The surface this binder covers is mostly loop, rich in proline, with a few strands offering hydrophobic side chains in between. It belongs to a bacterial DUF4440 domain-containing protein, and the binder is a 114-residue nanobody. Every structure and effect described here comes from computer prediction, and none has been confirmed by experiment.

The target: MRMVDVVILAACAWLVWVPSEAQTGKGLSPTDVRKINESTESAMKAALAKDSATWAALFLDDSAVYPPNEPAVKGRAAIRTWLEKLPPITEFTLINVKVEGREDLAYVLGTYTMTIAPPGAPGPIKDSGKFVTVLRRQADGRWLAAVDMFSSDLPAAPPPK

The starting nanobody: DVQLQESGGGLVQAGGSLRLSCAASGSDYTFLNRGWWRQAPGKEREFVARIYSSGDTLLADSVKGRFTISIDSAENTLALQMNRLKPEDTAVYYCFASLFRSYWGQGTQVTVSS

Predicted complex (target, then binder):
């Protein structure tokens, strides 16, 4: 009688909390998908903490960032310098929409929102958009970014009159 | 929200020089990519010059060798030095700034008399 009651309780736990994101990551193990999502969370935390060294460490040494309206930023050292030049980030959300890969190569498609607060500015600057990140698994199981490209969804400001 | 204000426009004779300045509201906006566009009467706006946050610059072919774009870090302003001005340089000059989107100034008139 006791063993049947334990089995019933364990079975019920399966049906409540399977988020749709747990079923993404085609061609990757669940561990790999979790590690990729952890790298996304680490980027958000480092950005909000103004820790450009930790944020840049999520990139491969020979990686690149392709931001809108400016030239590509190539190499971890240049990426760190570029991140250091950003004004304080007060809100930063990255949402991984699709995670796919094979073996030690993956890509993430996602969306972002960001608010920066330049010192002395009359108000915050808000942005939202989409990104693609290509990642490679390292020998220690971490996933580091090889390429990060993003684009704003905001319309270009119209020129004056 | 970024607000830009141009200054330094005016009337100058052909061959002369002018220096335009652009101030942004608030403190240091050097993180923005900044530049200049112009619009002559009855014409489309045209790109003039841009300086990226890296310090790299881009100038339109029509102004290369005559115009210089710079950041004055002491004044925290964007500058456009315009030398050997021609009547064809007559236009309203607009400061712009860009990060995720573009922001525009109200414009300053430059008139080059022959």
């Amino acid at each position: 009688m006791r063993m049947v009651d334990v089995v019933i309780l364990a079975a019920c736990a399966w049906l409540v909390w399977v988020p749709s994101e747990a079923q993404t990551g085609k061609g990757l193990s669940p561990t790999d998908v979790r590690k990729i999502n952890e790298s996304t969370e680490s980027a958000m935390k480092a950005a909000l903490a103004k820790d450009s060294a930790t944020w840049a460490a999520l990139f491969l040494d020979d990686s690149a960032v392709y931001p809108p309206n400016e030239p590509a930023v190539k190499g971890r050292a240049a990426i760190r310098t570029w991140l250091e030049k950003l004004p304080p980030i007060t809100e930063f959300t990255l949402i991984n929409v699709k995670v796919e890969g094979r073996e030690d190569l993956a890509y993430v498609l996602g969306t972002y929102t960001m608010t920066i607060a330049p010192p002395g500015a009359p108000g915050p600057i808000k942005d939202s958009g989409k990104f693609v990140t290509v990642l490679r698994r390292q020998a220690d199981g971490r996933w580091l970014a090889a390429v990060d490209m993003f684009s704003s969804d905001l319309p270009a400001a119209p020129p004056p009159k | 929200d970024v607000q830009l204000q141009e200054s330094g426009g005016g009337l100058v004779q052909a061959g002369g020089s002018l220096r335009l300045s652009c101030a942004a509201s608030g403190s240091d906006y050097t993180f923005l990519n900044r530049g200049w566009w112009r619009q002559a009467p009855g014409k489309e706006r045209e790109f003039v010059a841009r300086i990226y946050s890296s310090g790299d610059t881009l100038l339109a072919d029509s102004v290369k060798g005559r115009f210089t774009i710079s950041i004055d870090s002491a004044e925290n302003t964007l500058a456009l030095q315009m030398n050997r001005l021609k009547p064809e340089d007559t236009a309203v000059y607009y400061c712009f700034a860009s990060l995720f989107r573009s922001y525009w100034g109200q414009g300053t008139q430059v008139t080059v008399s022959s």

Residues are numbered sequentially along each chain, not by an antibody scheme. At the outset, the binder's CDR1 lies along the target loop from Pro118 to Pro122, CDR2 meets target Asn69 to Pro71, and CDR3 rests on the strands. The framework catches the target's tail at Pro159 and Pro160. Each mutant is made from the best design so far, called the parent, and compared with it.

We begin with asparagine 33 to valine in CDR1, plus serine 98 to arginine and leucine 99 to glycine in CDR3. Asn33 hydrogen bonds to the backbone of target Asn69, a residue that Ser98 and Leu99 only brush. The mutant is predicted to be affinity-lowering, and it has no reliable placement on the target. Valine's side chain cannot hydrogen bond, but any of the three substitutions could be responsible.

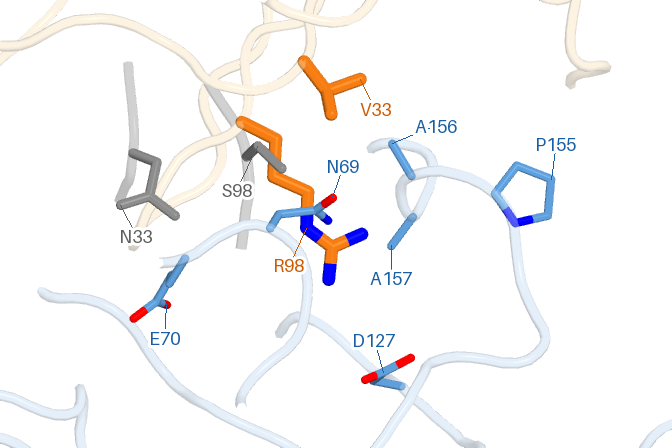
Serine 98 to arginine and asparagine 33 to valine near target Asn69, Glu70 and Asp127, with old side chains gray, new ones orange and target residues blue. Dashes in these pictures mark polar contacts in a single prediction; the description keeps to bonds found in a majority of the models.

Next come tyrosine 29 to lysine and phenylalanine 31 to glutamate, both in CDR1. Tyr29 grazes target Ala121 and Pro122, while Phe31 lies against target Pro87, Pro118 and Ile125. With both applied, predicted binding is reduced. The pose is uncertain, though charges seem poor replacements for rings on so nonpolar a patch.

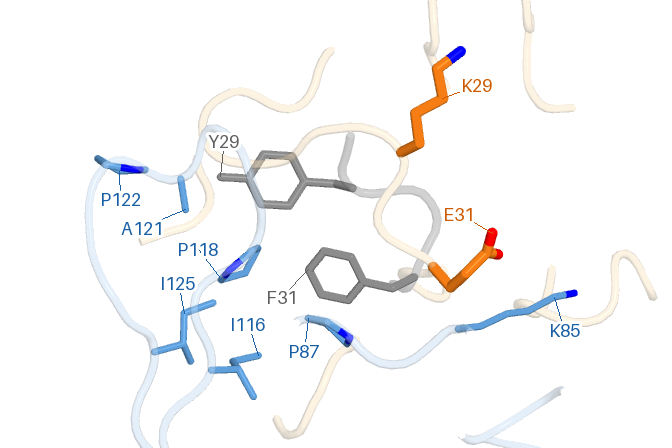
Phenylalanine 31 to glutamate and tyrosine 29 to lysine, with target Pro87, Pro118, Pro122 and Ile125.

Another mutant combines serine 27 to tyrosine in CDR1 with serine 98 to alanine and tyrosine 103 to tryptophan in CDR3. Ser27 hydrogen bonds to the backbone of target Pro119; Ser98 and Tyr103 lightly touch target Asn69 and Ile125, respectively. The trio is expected to make the binder more potent, and it becomes the parent. Tyr27 spreads over target Pro118, Ala121, Pro122 and Ile125, Ala98 settles against Asn69, and Trp103 leans on Ile125. Added nonpolar contact probably helps, though the credit cannot be divided.

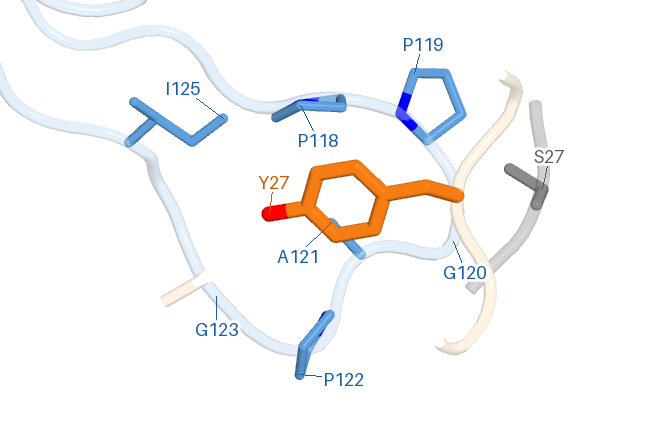
Serine 27 to tyrosine beside the target stretch from Pro118 to Gly123, with Ile125.

Phenylalanine 31 to leucine alters the ring that now rests on target Pro87 and Pro118. It is modelled as affinity-lowering, with no dependable pose. Being hydrophobic is apparently not enough here, perhaps because prolines stack best against a flat aromatic face.

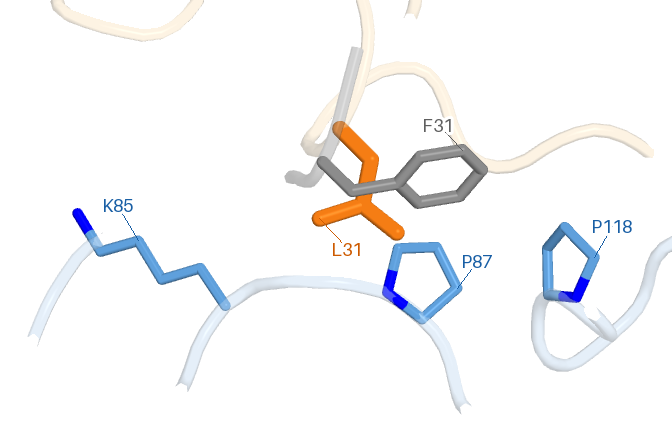
Phenylalanine 31 to leucine, with target Lys85, Pro87 and Pro118.

Glycine 26 to glutamate, serine 53 to histidine and leucine 99 to glycine span all three CDRs. Gly26 skims target Pro119 to Ala121, Ser53 hydrogen bonds to target Glu70 and, through its backbone, Lys85, and the Leu99 backbone bonds to target Asn69. Binding is expected to fall, and the complex is poorly defined. Histidine may be too bulky for serine's place, or glycine may loosen CDR3.

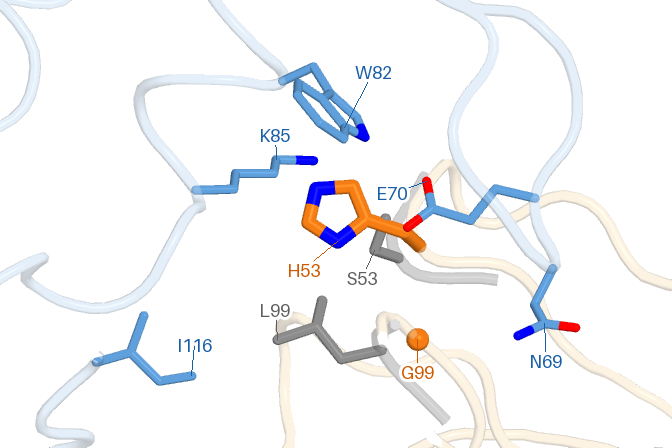
Leucine 99 to glycine and serine 53 to histidine, with target Asn69, Glu70, Trp82 and Lys85.

In CDR3, phenylalanine 100 to proline is paired with arginine 101 to aspartate. Phe100 sits against target Pro68, Met114, Ile116 and Asp127, with a backbone hydrogen bond to Asn69, and Arg101 lies on target Leu154. The pair is predicted to leave the binder far less potent, without a trustworthy pose. Proline removes the aromatic ring and constrains the backbone, while aspartate may bring unwelcome negative charge toward target Asp127.

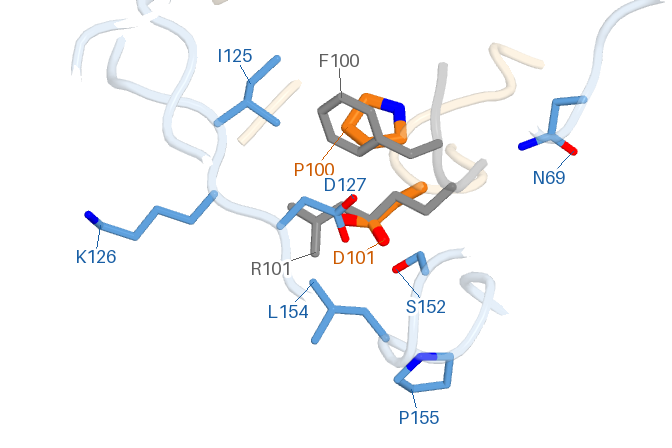
Phenylalanine 100 to proline and arginine 101 to aspartate, overlaid on the parent's pose, with target Asn69, Asp127 and Leu154.

Asparagine 33 to valine and leucine 99 to glycine return as a pair. Both original residues hydrogen bond to target Asn69, and Asn33 also presses on Glu70. The computed effect is affinity-lowering, again with an unsettled pose. The earlier arginine at position 98 is thus not needed for a loss, although these two substitutions remain entangled.

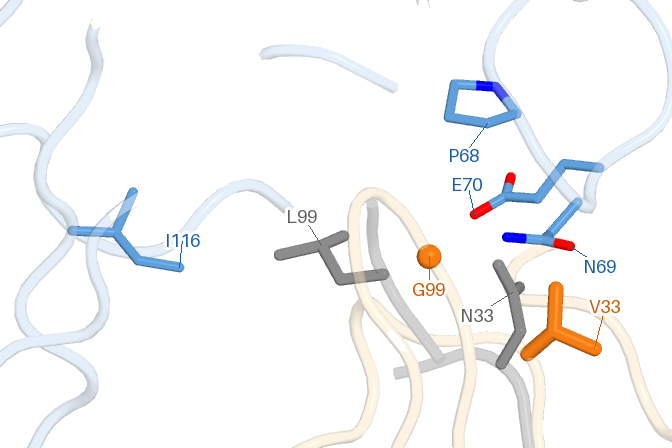
Leucine 99 to glycine and asparagine 33 to valine, with target Pro68, Asn69, Glu70 and Ile116.

Phenylalanine 100 to isoleucine changes only the residue set among target Pro68, Met114, Ile116 and Asp127. With it applied, modelled binding weakens and no clear pose emerges. A shorter, branched side chain probably cannot fill the space the ring occupies.

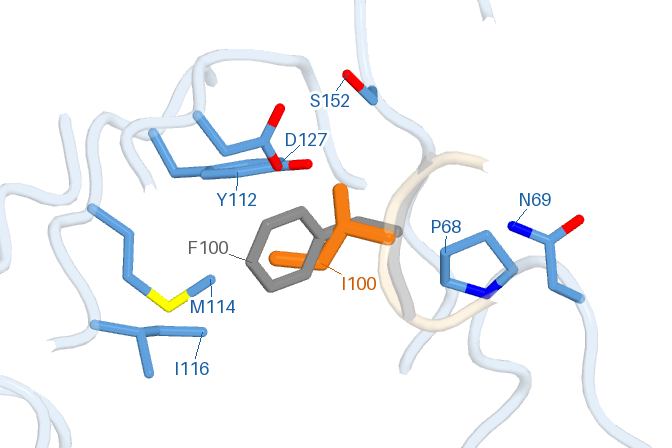
Phenylalanine 100 to isoleucine among target Pro68, Met114, Ile116 and Asp127.

Tyrosine 27 to phenylalanine takes the hydroxyl off the ring covering target Pro118, Ala121, Pro122 and Ile125. The binder is predicted to be about equally potent, so the parent stays. Phe27 covers much the same loop, contacting Gly120 in place of Ile125, and binder Phe100 loses its backbone bond to target Asn69. The hydroxyl seems dispensable.

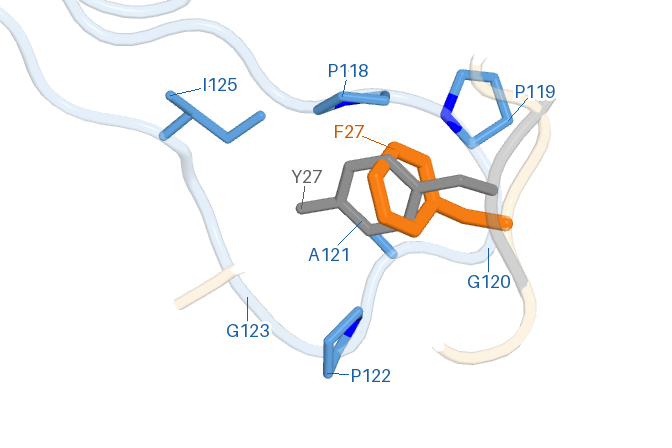
Tyrosine 27 to phenylalanine along target Pro118 to Gly123 and Ile125.

Phenylalanine 31 to lysine puts a flexible, charged chain where the ring meets target Pro87 and Pro118. The prediction marks it as affinity-lowering and cannot place the binder with confidence. Losing the stacking surface is a likely cause, and nearby target Lys85 may also repel the charge.

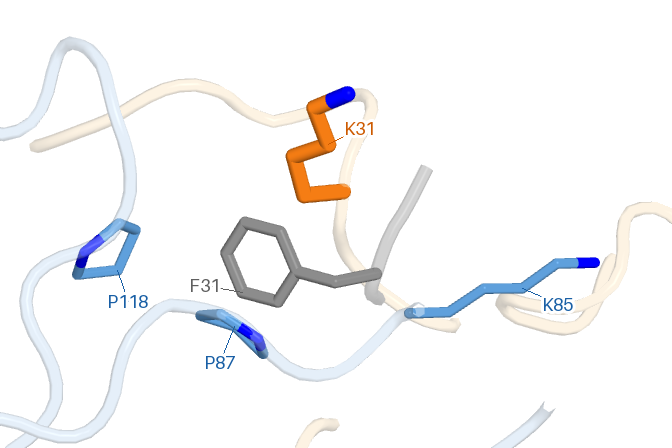
Phenylalanine 31 to lysine, with target Lys85, Pro87 and Pro118.

Tyrosine 27 to threonine swaps the ring on the target's Pro118 loop for a small polar group. Predicted binding is roughly maintained, and Tyr27 is kept. Thr27 makes only glancing contact with target Pro119 and Gly120. The ring's packing therefore seems to matter less than it appears to, and the earlier gain may owe more to Ala98 or Trp103.

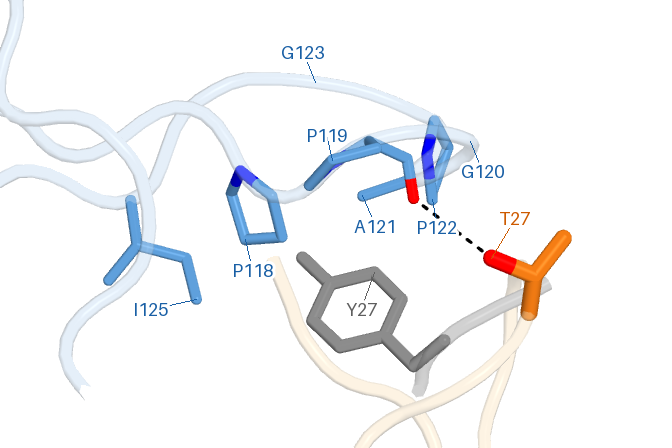
Tyrosine 27 to threonine beside target Pro118 to Gly123 and Ile125.

Asparagine 33 to serine shortens the side chain that bonds to the backbone of target Asn69 and presses on Glu70. This is expected to render the binder more potent, and the mutant takes over as parent. Ser33 keeps the Asn69 bond and adds one from its own backbone to Glu70. Elsewhere, binder Ser53 gains a backbone bond to target Glu70 and Tyr27 bonds to the backbone of target Gly123, while Phe100 gives up its bond to Asn69. A smaller polar residue plausibly lets the chains fit together more closely.

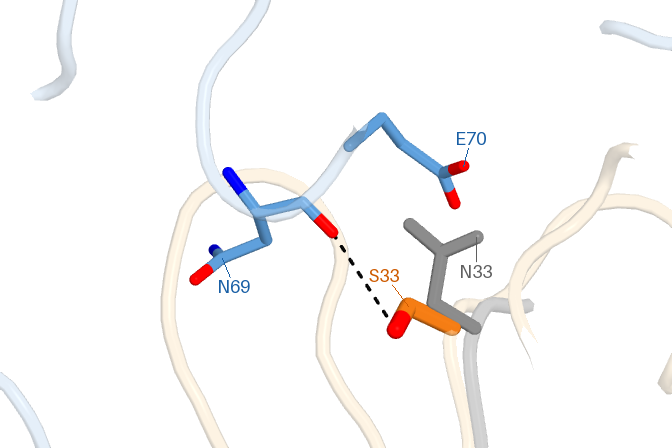
Asparagine 33 to serine, with target Asn69 and Glu70.

Serine 54 to glutamate in CDR2 comes with phenylalanine 100 to serine. Ser54 is at the fringe of target Glu70 and Lys85, while Phe100 now contacts target Met114, Ile116, Ile125 and Asp127. The mutant is computed to be affinity-lowering. Glu54 touches target Pro71 but sits near the like charge of Glu70, and Ser100 trades its packing for a hydrogen bond to Asp127. Binder Tyr27 and Phe31 also lose hold of target Gly123 and Pro118, respectively. Repulsion and lost hydrophobic contact could both contribute.

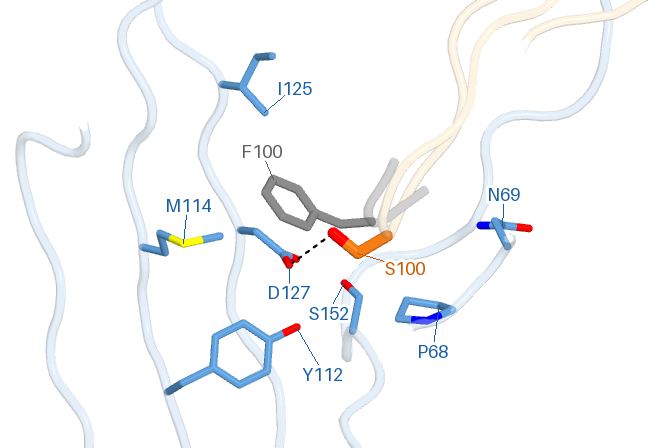
Phenylalanine 100 to serine, with target Met114, Ile125 and Asp127.

Back in CDR1, tyrosine 27 to arginine accompanies phenylalanine 31 to tryptophan. Tyr27 lies over the target's Pro118 loop and bonds to Gly123, and Phe31 rests on target Pro87 and Pro118. With both applied, predicted binding is enhanced, giving a new parent. Trp31 keeps both prolines and extends to target Lys85, Ile116 and Ile125. Arg27 lies against target Pro119, bonding backbone to backbone, and binder Ser102 gains a bond to the backbone of target Ala157. The larger ring is an appealing explanation, given how tolerant position 27 has been, but neither substitution is tested alone.

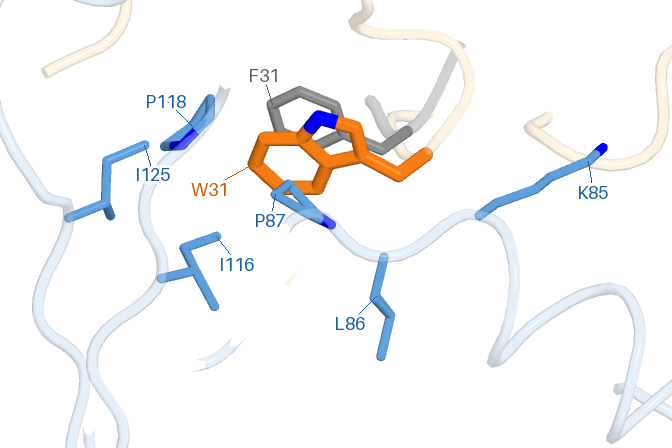
Phenylalanine 31 to tryptophan among target Lys85, Pro87, Ile116, Pro118 and Ile125.

Serine 33 to isoleucine changes a residue whose backbone bonds to target Glu70. The binder is expected to be much less potent. Ile33 finds no lasting contact, Trp31 leaves target Lys85 and Ile116, and Arg27 loses its bond to target Pro119. Instead, binder Val2 meets target Ile125 and Tyr29 meets Ala121 and Pro122, suggesting a shifted pose. A branched, nonpolar side chain probably fits badly here, consistent with both valine mutants.

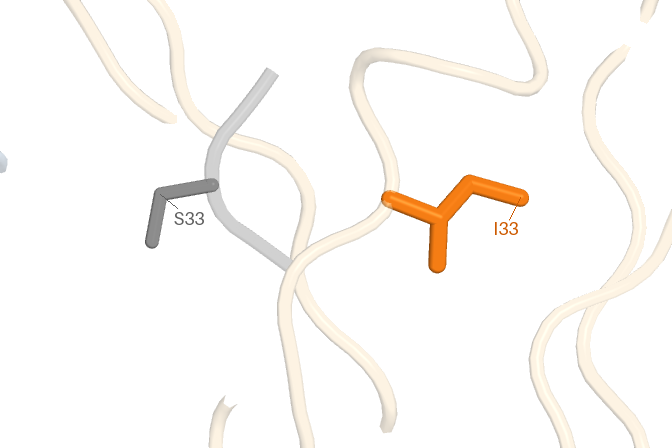
Serine 33 to isoleucine, with the parent overlaid on the mutant's pose and no target residue near enough to draw.

Arginine 50 to aspartate and tyrosine 52 to phenylalanine in CDR2 join arginine 101 to leucine in CDR3. Arg50 bonds to the backbone of target Asn69, Tyr52 rests on target Glu70 and Pro71, and Arg101 bonds to the backbone of target Lys126 while lying on Leu154. The set is predicted to be affinity-enhancing and is carried forward. Asp50 has no stable target contact, Phe52 sits as tyrosine did, and Leu101 meets Asp127 and Leu154. Binder Gln3 now reaches target Pro122, Leu99 reaches Glu70, and Phe100 exchanges Asp127 for Leu86. Tighter packing may outweigh the lost hydrogen bonds, but the contacts do not single out a cause.

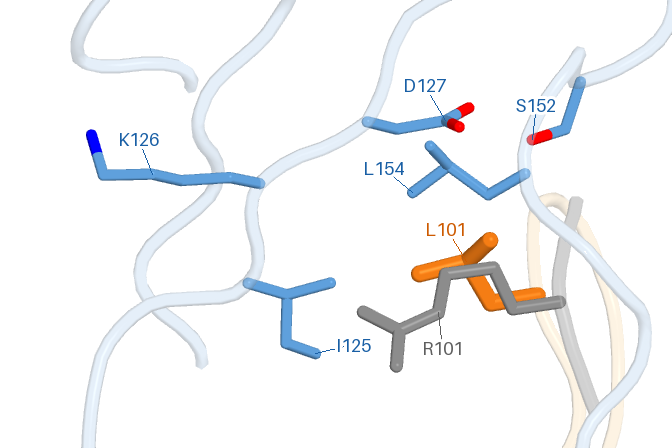
Arginine 101 to leucine near target Lys126, Asp127 and Leu154.

That mutant is the best design overall. It is predicted to bind far better than the starting nanobody, with moderate confidence in the modelled interface.

Its sequence: DVQLQESGGGLVQAGGSLRLSCAASGRDYTWLSRGWWRQAPGKEREFVADIFSSGDTLLADSVKGRFTISIDSAENTLALQMNRLKPEDTAVYYCFAALFLSWWGQGTQVTVSS

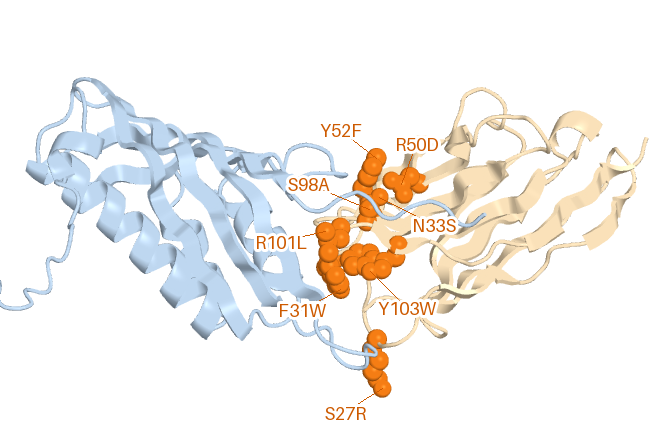
The whole final complex, with the target pale blue, the binder pale orange and side chains that differ from the start as orange spheres.

The predictions favor two aromatic anchors on the binder: a ring at position 31, tryptophan in the best design, against target Pro87 and Pro118, and phenylalanine at 100 against target Met114 and Ile116. Along target Asn69 and Glu70, they favor a small polar serine at 33, supported by hydrogen bonds from binder Ser53 and the Leu99 backbone. Nonpolar side chains at 52, 98, 101 and 103 complete the packing, though each arrives with other substitutions, and the unchanged framework Tyr94 and Trp104 hold the target's tail. Position 27 accepts varied side chains.

What the predictions disfavor is replacing either anchor with an aliphatic, polar or charged residue, or putting a branched hydrophobic one at 33. Glycine at 99 and an acid at 54, beside target Glu70, are also suspect, although neither is tested on its own.